Interviewer: Which surface does this nanobody cover on its target, the ATP synthase epsilon chain from Actinomycetota?

The target sequence is: MATPFRVDVVSPDATVWSGDAEMVVANTPEGQLGIMANHEPLMATLRTGAVVVKGADGRTAVIGVNGGFLQVVDNRVTLLTDRAEISESDDRTVAAKLAETLEADEQEHAAESASSPGGGDAERE

The starting nanobody is: QVQLVESGGGLVQPGGSLRLSCAASGSISYIYGIGWYRQAPGEQRESVASMNDLGSTYYADSVKGRFTISRDNAKNTVALQMNSLKPEDTAVYYCHAIILTSKRIREYWGQGTQVTVSS

The predicted pose of the binder on its target:
């Protein structure tokens, strides 16, 4: 058995989901990211889509997130997102439906346009 | 409406110290994480030090034991104490934070402050 670690999914209104996990798989702009116990500290941006949590109890949870951020520190993973949609089912159809809902929501938020100041570093020459 | 403003950069000799400060202002409901990145000419921006809302800290291997991040929640400020500075620490240092404003969680960056370590 893999060593479990804590996962929290936090939205502006509440901690939406918490549980112990053996693995978290998330998508970042740079690719898919897998996190297991004792992962080195990390801060990453999340793409809108499904985050897969393999729970310590052997069940898979799918957590749909509307973009956001992933923090790893002290053997804890925290997902920070504006919206989370949670399924305790590991059914692929449910996972695909959650991902589609979050993709549609992301397109809505992109139209409202919130930009990061960090983009300016591309101006080197 | 959130703004991060860095201060404290400058020119210092090797082995010297500097203290950077970052003040966060605007409609801030909560700060989930705050810290410092740096970027030297011709290099990618890298994380230097950070602190989450639970007080856990991260330091890059290259600065451990020399840099200390601290936070004053009453003033919405974060500081980076940089001791035993080396020429390789020369970079523009950026404050970065993940902040809840109204009902949205967003990242914010400061404009950067130059740190130069040179004889």
């Amino acid at each position: 058995m893999a060593t479990p670690f804590r996962v929290d999914v936090v939205s502006p209104d509440a901690t939406v989901w918490s549980g112990d996990a053996e693995m978290v798989v998330a998508n970042t702009p740079e690719g898919q990211l897998g996190i297991m116990a004792n992962h080195e500290p990390l801060m990453a941006t999340l793409r809108t889509g499904a985050v897969v949590v393999k729970g310590a109890d052997g069940r898979t949870a799918v957590i749909g997130v509307n973009g956001g951020f992933l923090q790893v520190v002290d053997n804890r993973v925290t997902l920070l997102t504006d919206r989370a949609e949670i399924s305790e089912s590991d059914d692929r159809t449910v996972a695909a439906k959650l991902a589609e809902t979050l993709e549609a929501d992301e397109q809505e938020h992109a139209a409202e346009s919130a930009s990061s100041p960090g983009g300016g570093d591309a101006e080197r020459e | 409406q959130v703004q991060l403003v860095e201060s404290g950069g400058g020119l210092v000799q090797p082995g010297g110290s500097l203290r950077l400060s970052c003040a966060a202002s605007g409609s801030i409901s909560y700060i989930y994480g705050i810290g410092w990145y740096r970027q030297a000419p011709g290099e990618q921006r890298e994380s230097v030090a950070s602190m989450n809302d639970l007080g856990s800290t991260y330091y890059a291997d290259s600065v451990k034991g020399r840099f200390t991040i601290s936070r004053d929640n009453a003033k919405n400020t974060v500081a980076l104490q940089m001791n035993s500075l080396k020429p390789e620490d020369t970079a523009v240092y950026y404050c970065h934070a993940i902040i809840l404003t109204s009902k949205r969680i967003r990242e914010y960056w400061g404009q950067g402050t130059q740190v130069t370590v040179s004889s």

Designer: It covers a largely hydrophobic patch of strands, including the target's Met43, Phe69, Val73 and Leu80, and loops carrying Pro12, Pro41, Asp74 and Asp82. Every structure and outcome here is computed rather than measured. Each mutant is made from the baseline, the best design so far, and compared with it.

Interviewer: True or false: changing the nanobody's leucine 100 to isoleucine strengthens binding.

Designer: False; predicted binding is far weaker. Leu100, in the CDR3 loop, rests against the target's Pro12, and the mutant has no reliable docking position. The two side chains are the same size, so shape probably matters.

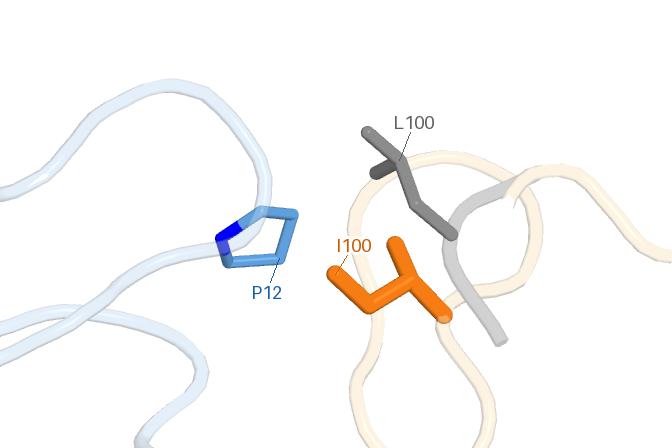
Leucine 100 to isoleucine near Pro12, with the old side chain gray, the new one orange and target residues blue. Throughout, dashed lines are the polar contacts of just the one model drawn; the text follows the consensus of the predictions, so the two can differ.

Interviewer: Does glutamate 107 to glutamine, in CDR3, disrupt association?

Designer: No, predicted association improves, and this becomes the baseline. Both side chains lie against the target's Phe69. Removing the charge may make that nonpolar contact less costly while preserving its shape.

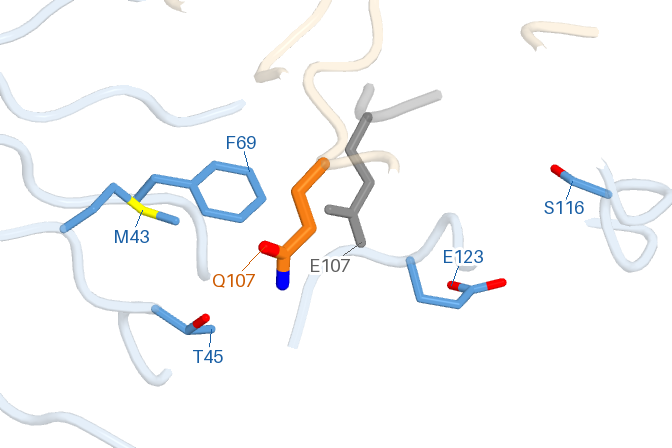
Glutamate 107 to glutamine, with the target's Met43, Thr45 and Phe69.

Interviewer: How does isoleucine 98 to serine fare against that baseline?

Designer: Far worse, by prediction. Ile98 in CDR3 meets the target's Met43, Phe69, Gln71 and Leu80. The mutant cannot be placed with confidence, plausibly because small, polar serine leaves this greasy patch uncovered.

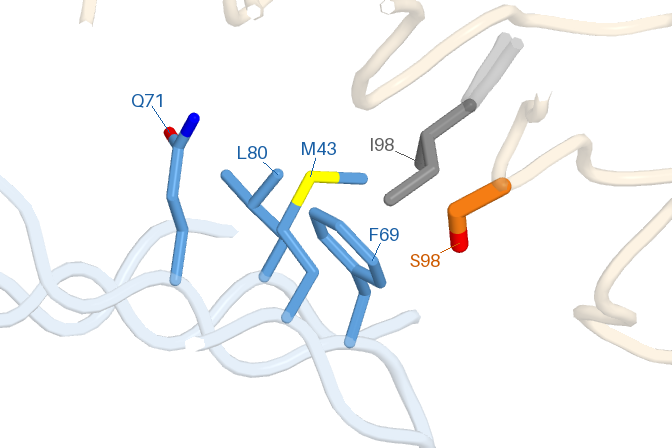
Isoleucine 98 to serine, with the target's Met43, Phe69, Gln71 and Leu80.

Interviewer: True or false: lysine 103 to histidine, in CDR3, strengthens binding.

Designer: False; predicted binding is essentially unchanged, so lysine stays. Its salt bridge to the target's Asp13 gives way to glancing contacts with Pro12, Asp13 and Asp82. The binder's Arg104 gains a salt bridge to Asp82, which may compensate.

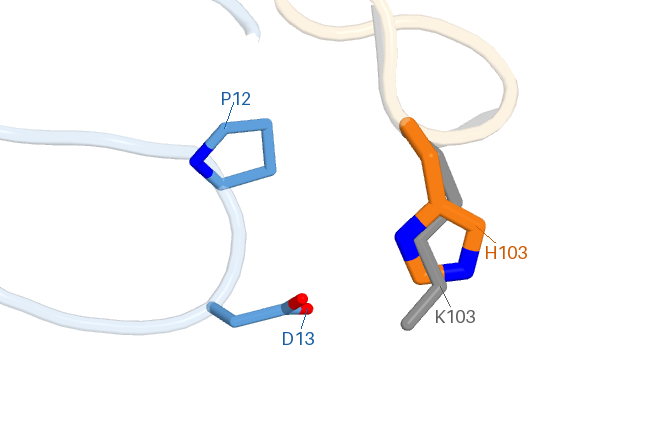
Lysine 103 to histidine, with the target's Pro12 and Asp13.

Interviewer: Does tyrosine 32 to phenylalanine, in CDR1, disrupt association?

Designer: Yes, modelled association suffers badly, with no convincing complex. Tyr32 leans on the target's Leu80. Phenylalanine lacks only the hydroxyl, which suggests that group matters, though the contact doesn't explain why.

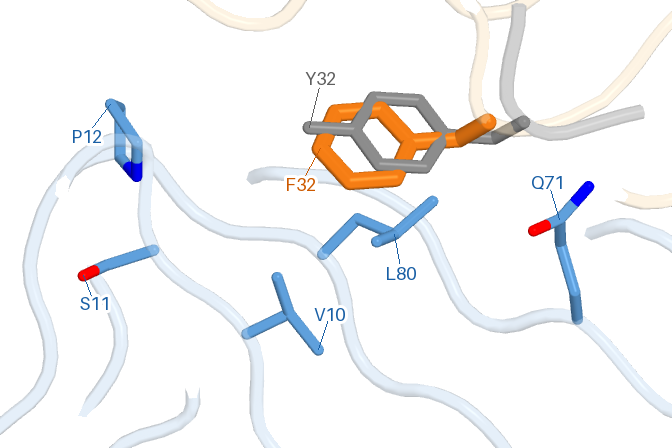
Tyrosine 32 to phenylalanine, with the target's Val10, Pro12, Gln71 and Leu80.

Interviewer: How does serine 56 to valine fare?

Designer: Much worse, as computed. Ser56 in CDR2 touches the target's Val73 and hydrogen-bonds to Asp74, while the mutant's placement is uncertain. Valine cannot make that bond, and its branched bulk may also crowd the site.

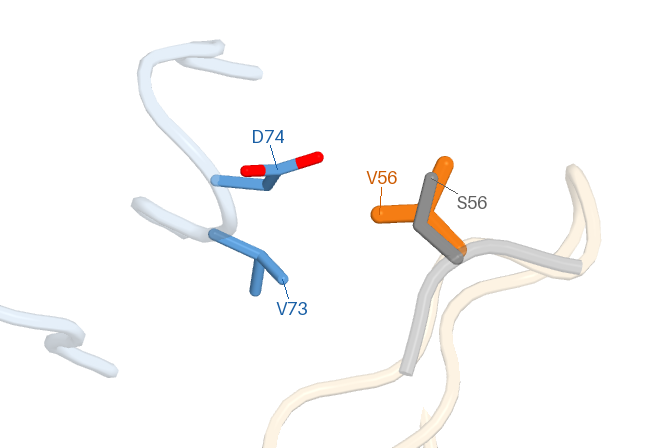
Serine 56 to valine, with the target's Val73 and Asp74.

Interviewer: True or false: glutamine 107 to tryptophan improves binding.

Designer: False; expected binding falls sharply. Gln107 sits against the target's Phe69, and tryptophan yields no dependable arrangement. Aromatic rings can stack, but this one may be too large for the space.

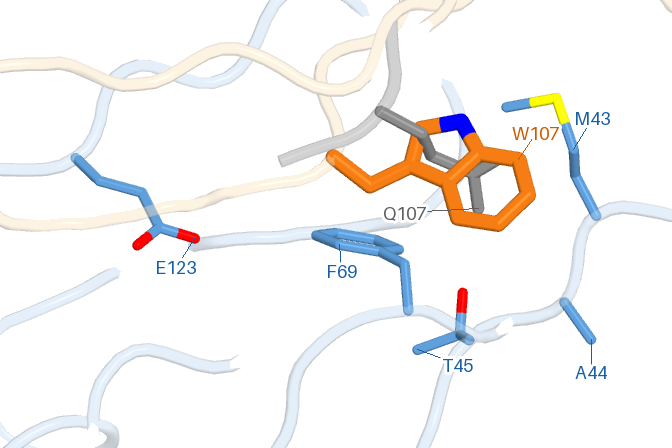
Glutamine 107 to tryptophan, with the target's Met43, Thr45 and Phe69.

Interviewer: Does arginine 104 to serine, in CDR3, disrupt association?

Designer: Yes, severely in the prediction, which leaves the mutant's position unresolved. Arg104 only grazes the target's Asp82, so direct contact hardly explains the loss. Its positive charge might help near that acidic residue.

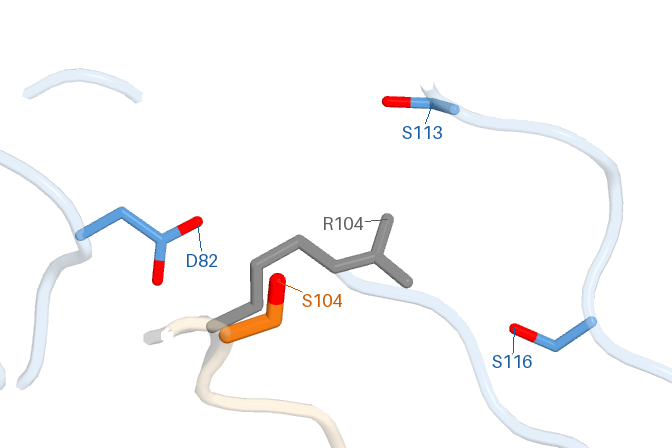
Arginine 104 to serine, overlaid on the earlier design's pose, with the target's Asp82, Ser113 and Ser116.

Interviewer: How does isoleucine 98 to methionine compare with the baseline?

Designer: It is predicted to fare far worse. No trustworthy fit replaces isoleucine's contacts with the target's Met43, Phe69, Gln71 and Leu80. Methionine is nonpolar but longer and more flexible, so hydrophobicity alone seems insufficient.

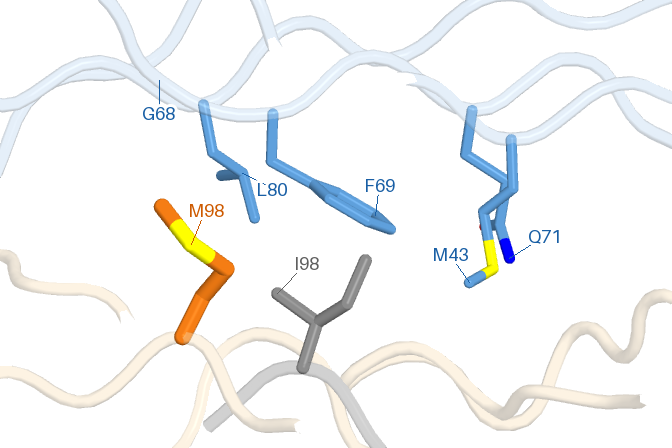
Isoleucine 98 to methionine, with the target's Met43, Phe69, Gln71 and Leu80.

Interviewer: True or false: arginine 106 to tyrosine, in CDR3, strengthens binding.

Designer: False; computed binding is much weaker, with no clear docking. Arg106 forms a salt bridge with the target's Asp82 and touches its Glu123 and Arg124. Tyrosine removes a like-charge pairing with Arg124, but losing the bridge probably costs more.

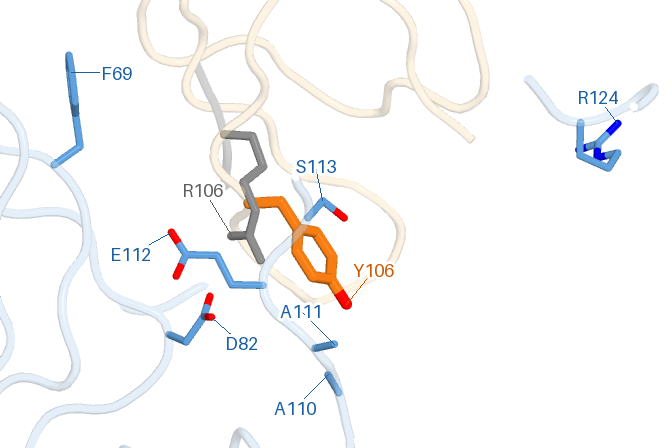
Arginine 106 to tyrosine, with the target's Phe69, Asp82 and Arg124.

Interviewer: Does tyrosine 32 to glutamine disrupt association?

Designer: Yes, predicted association drops steeply. Tyrosine's contact with the target's Leu80 gives way to an uncertain complex. Since neither a polar amide nor a plain ring substitutes, the position may need ring and hydroxyl together.

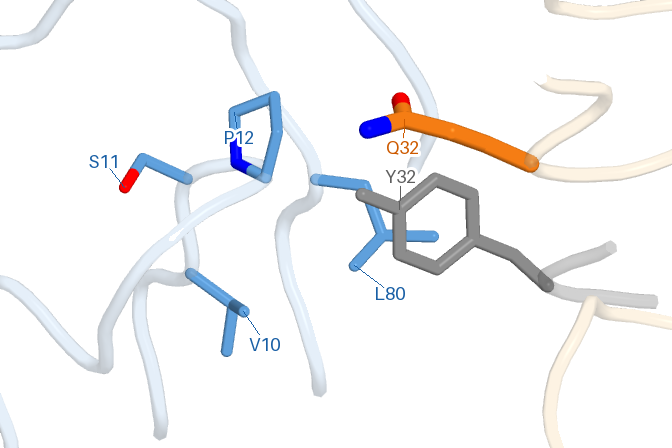
Tyrosine 32 to glutamine, with the target's Val10, Ser11, Pro12 and Leu80.

Interviewer: Could you describe how tyrosine 58 to glycine, in CDR2, fares?

Designer: About equally in the prediction, so the baseline stands. Tyr58 presses on the target's Pro41, whereas glycine just brushes Pro41, Val73 and Asp74. The binder's Ser56 loses its Val73 contact and Asp74 hydrogen bond, while its His96 gains contact with the target's Met43. The ring therefore seems dispensable, and losing that bond may not fully explain the valine result at 56.

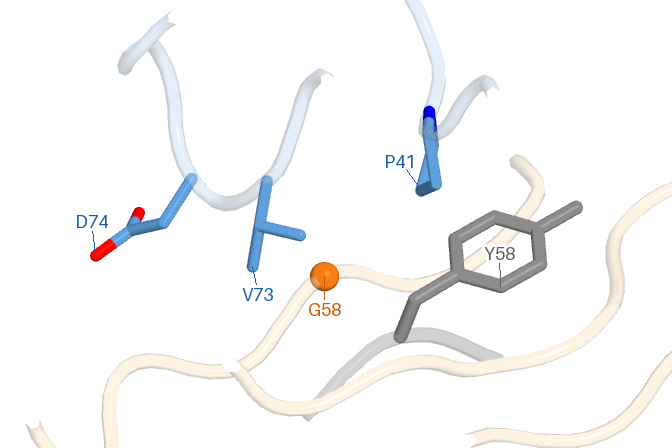
Tyrosine 58 to glycine, with the target's Pro41, Val73 and Asp74.

Interviewer: True or false: isoleucine 98 to leucine tightens binding.

Designer: False; modelled binding is far weaker. Leucine gives no credible fit where isoleucine meets the target's Met43, Phe69, Gln71 and Leu80. Taken with serine and methionine, this suggests a need for isoleucine's particular shape, branched next to the backbone.

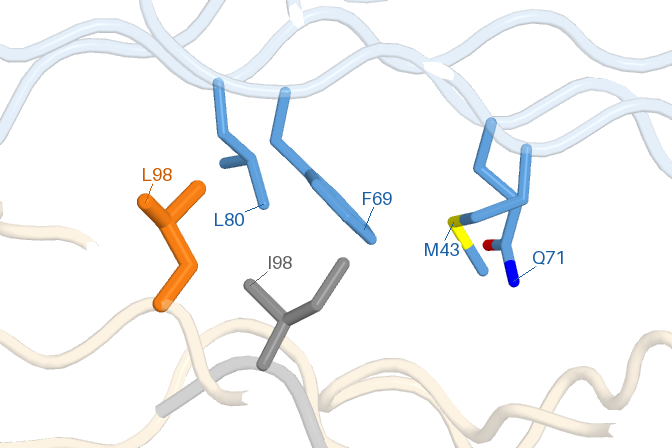
Isoleucine 98 to leucine, with the target's Met43, Phe69, Gln71 and Leu80.

Interviewer: Does arginine 106 to glutamine disrupt association?

Designer: Yes, heavy disruption is predicted, with no well-defined complex. Glutamine can hydrogen-bond but, like tyrosine, cannot replace the salt bridge to the target's Asp82. Both results point toward charge, perhaps along with reach.

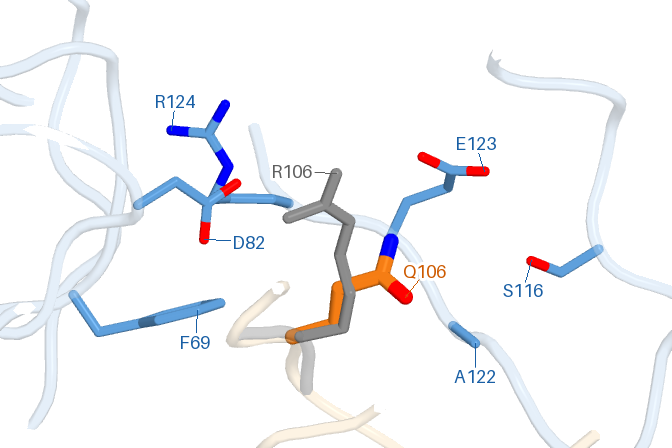
Arginine 106 to glutamine, overlaid on the earlier design's pose, with the target's Asp82, Glu123 and Arg124.

Interviewer: How does tyrosine 58 to valine fare?

Designer: Better, by prediction, and it becomes the baseline. Valine keeps tyrosine's contact with the target's Pro41 and adds Val73. A compact nonpolar group apparently nestles against both in a way that neither the large ring nor glycine does.

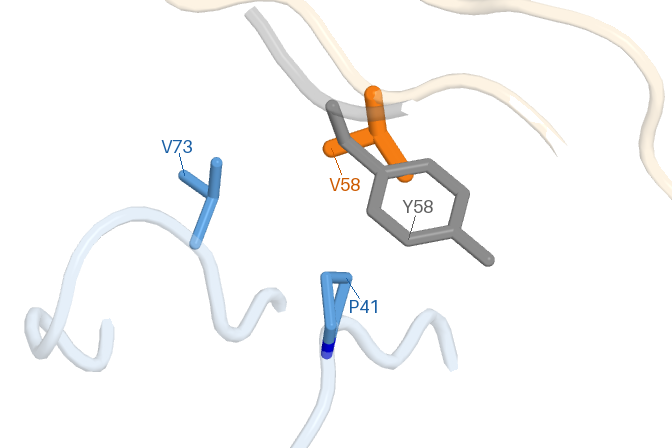
Tyrosine 58 to valine, with the target's Pro41 and Val73.

Interviewer: True or false: glutamine 107 to isoleucine strengthens binding.

Designer: False; predicted binding weakens greatly, and the mutant has no reliable placement. Although glutamine's partner is the target's nonpolar Phe69, a branched hydrophobic side chain may lack the reach or polarity this spot needs.

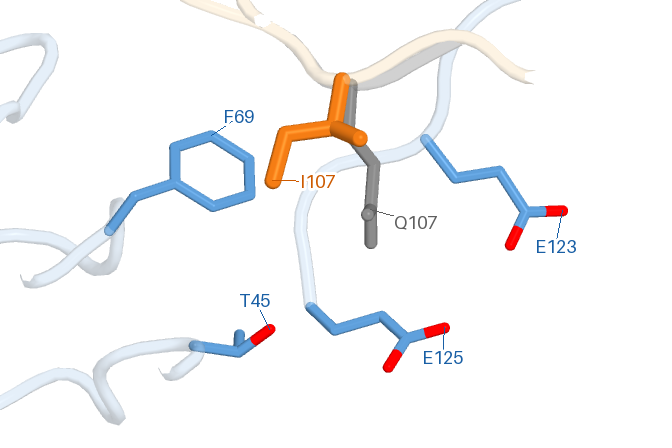
Glutamine 107 to isoleucine, overlaid on the earlier design's pose, with the target's Thr45, Phe69 and Glu123.

Interviewer: Does glutamine 107 to alanine disrupt association?

Designer: Yes, computed association is far poorer and the docking doubtful. Alanine is probably too short to replace glutamine against the target's Phe69, so avoiding bulk and charge is not enough.

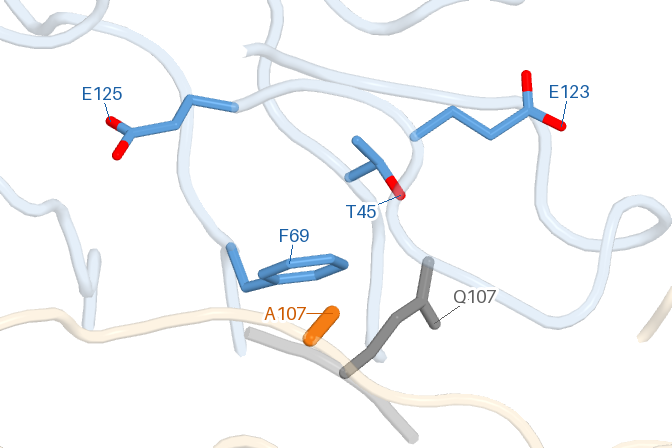
Glutamine 107 to alanine, with the target's Thr45, Phe69 and Glu123.

Interviewer: Briefly, how does glycine 33 to isoleucine, in CDR1, fare?

Designer: It is predicted to fare better, and the mutation is kept. Glycine scarcely reaches the target's Gln71, while isoleucine settles against both Gln71 and Met43, probably filling unused space. The binder's Asn52 also gains a hydrogen bond to Gln71, and its Leu54 meets the target's Arg76, though its Tyr32 loses contact with the target's Val10. The benefit may come partly from this wider adjustment.

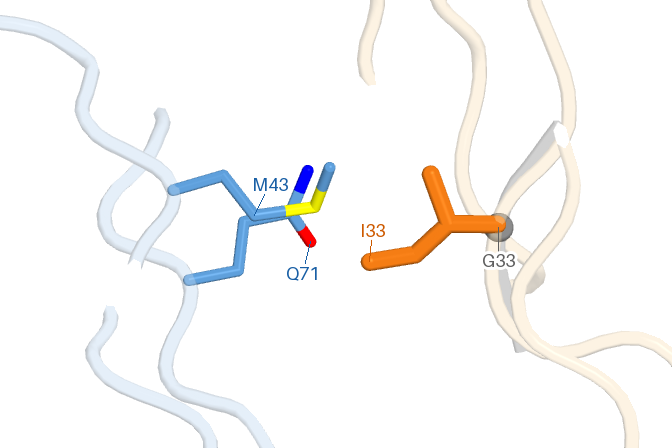
Glycine 33 to isoleucine, with the target's Met43 and Gln71.

Interviewer: Which design is best overall?

Designer: The one combining glutamate 107 to glutamine, tyrosine 58 to valine and glycine 33 to isoleucine. It is predicted to be far better than the start, with a confidently modelled interface.

Its sequence is: QVQLVESGGGLVQPGGSLRLSCAASGSISYIYIIGWYRQAPGEQRESVASMNDLGSTVYADSVKGRFTISRDNAKNTVALQMNSLKPEDTAVYYCHAIILTSKRIRQYWGQGTQVTVSS

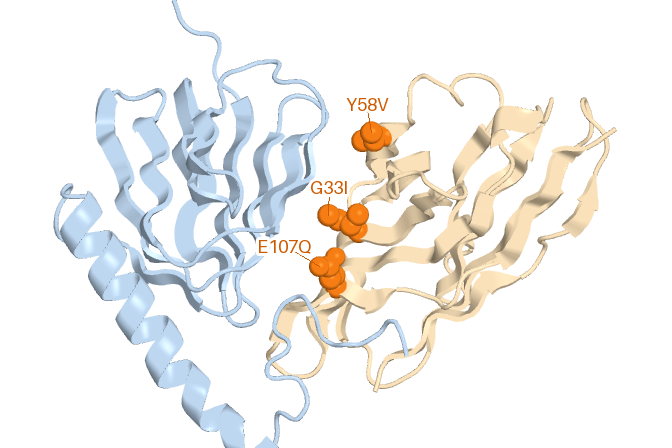
The whole final complex, with the target pale blue, the binder pale orange and the side chains that differ from the start as orange spheres.

Interviewer: What does this target want from a binder?

Designer: The predictions favor closely fitted nonpolar side chains over the hydrophobic patch. The binder's Ile98 and Ile105 cover the target's Phe69, its Leu100 and Ile105 meet Pro12, and its Tyr32 and Ile105 meet Leu80. Branched nonpolar residues also suit binder position 33, against Met43 and Gln71, and position 58, against Pro41 and Val73. At binder position 107, neutral, unbranched glutamine does best of those tried.

Around that patch, they favor positive charges and hydrogen bonds. The binder's Arg106 pairs with the target's Asp82 and Asp121, and its more replaceable Lys103 with Asp13. Its Asn52, Ser56 and Ile105 backbone hydrogen-bond to the target's Gln71, Asp74 and Asp82, respectively.

In the binder, the predictions argue against removing arginine at 104 or 106, replacing Tyr32, putting valine at 56, or making 107 acidic, tiny or bulky and hydrophobic. Even exchanging leucine and isoleucine at 98 or 100 carries a large predicted cost.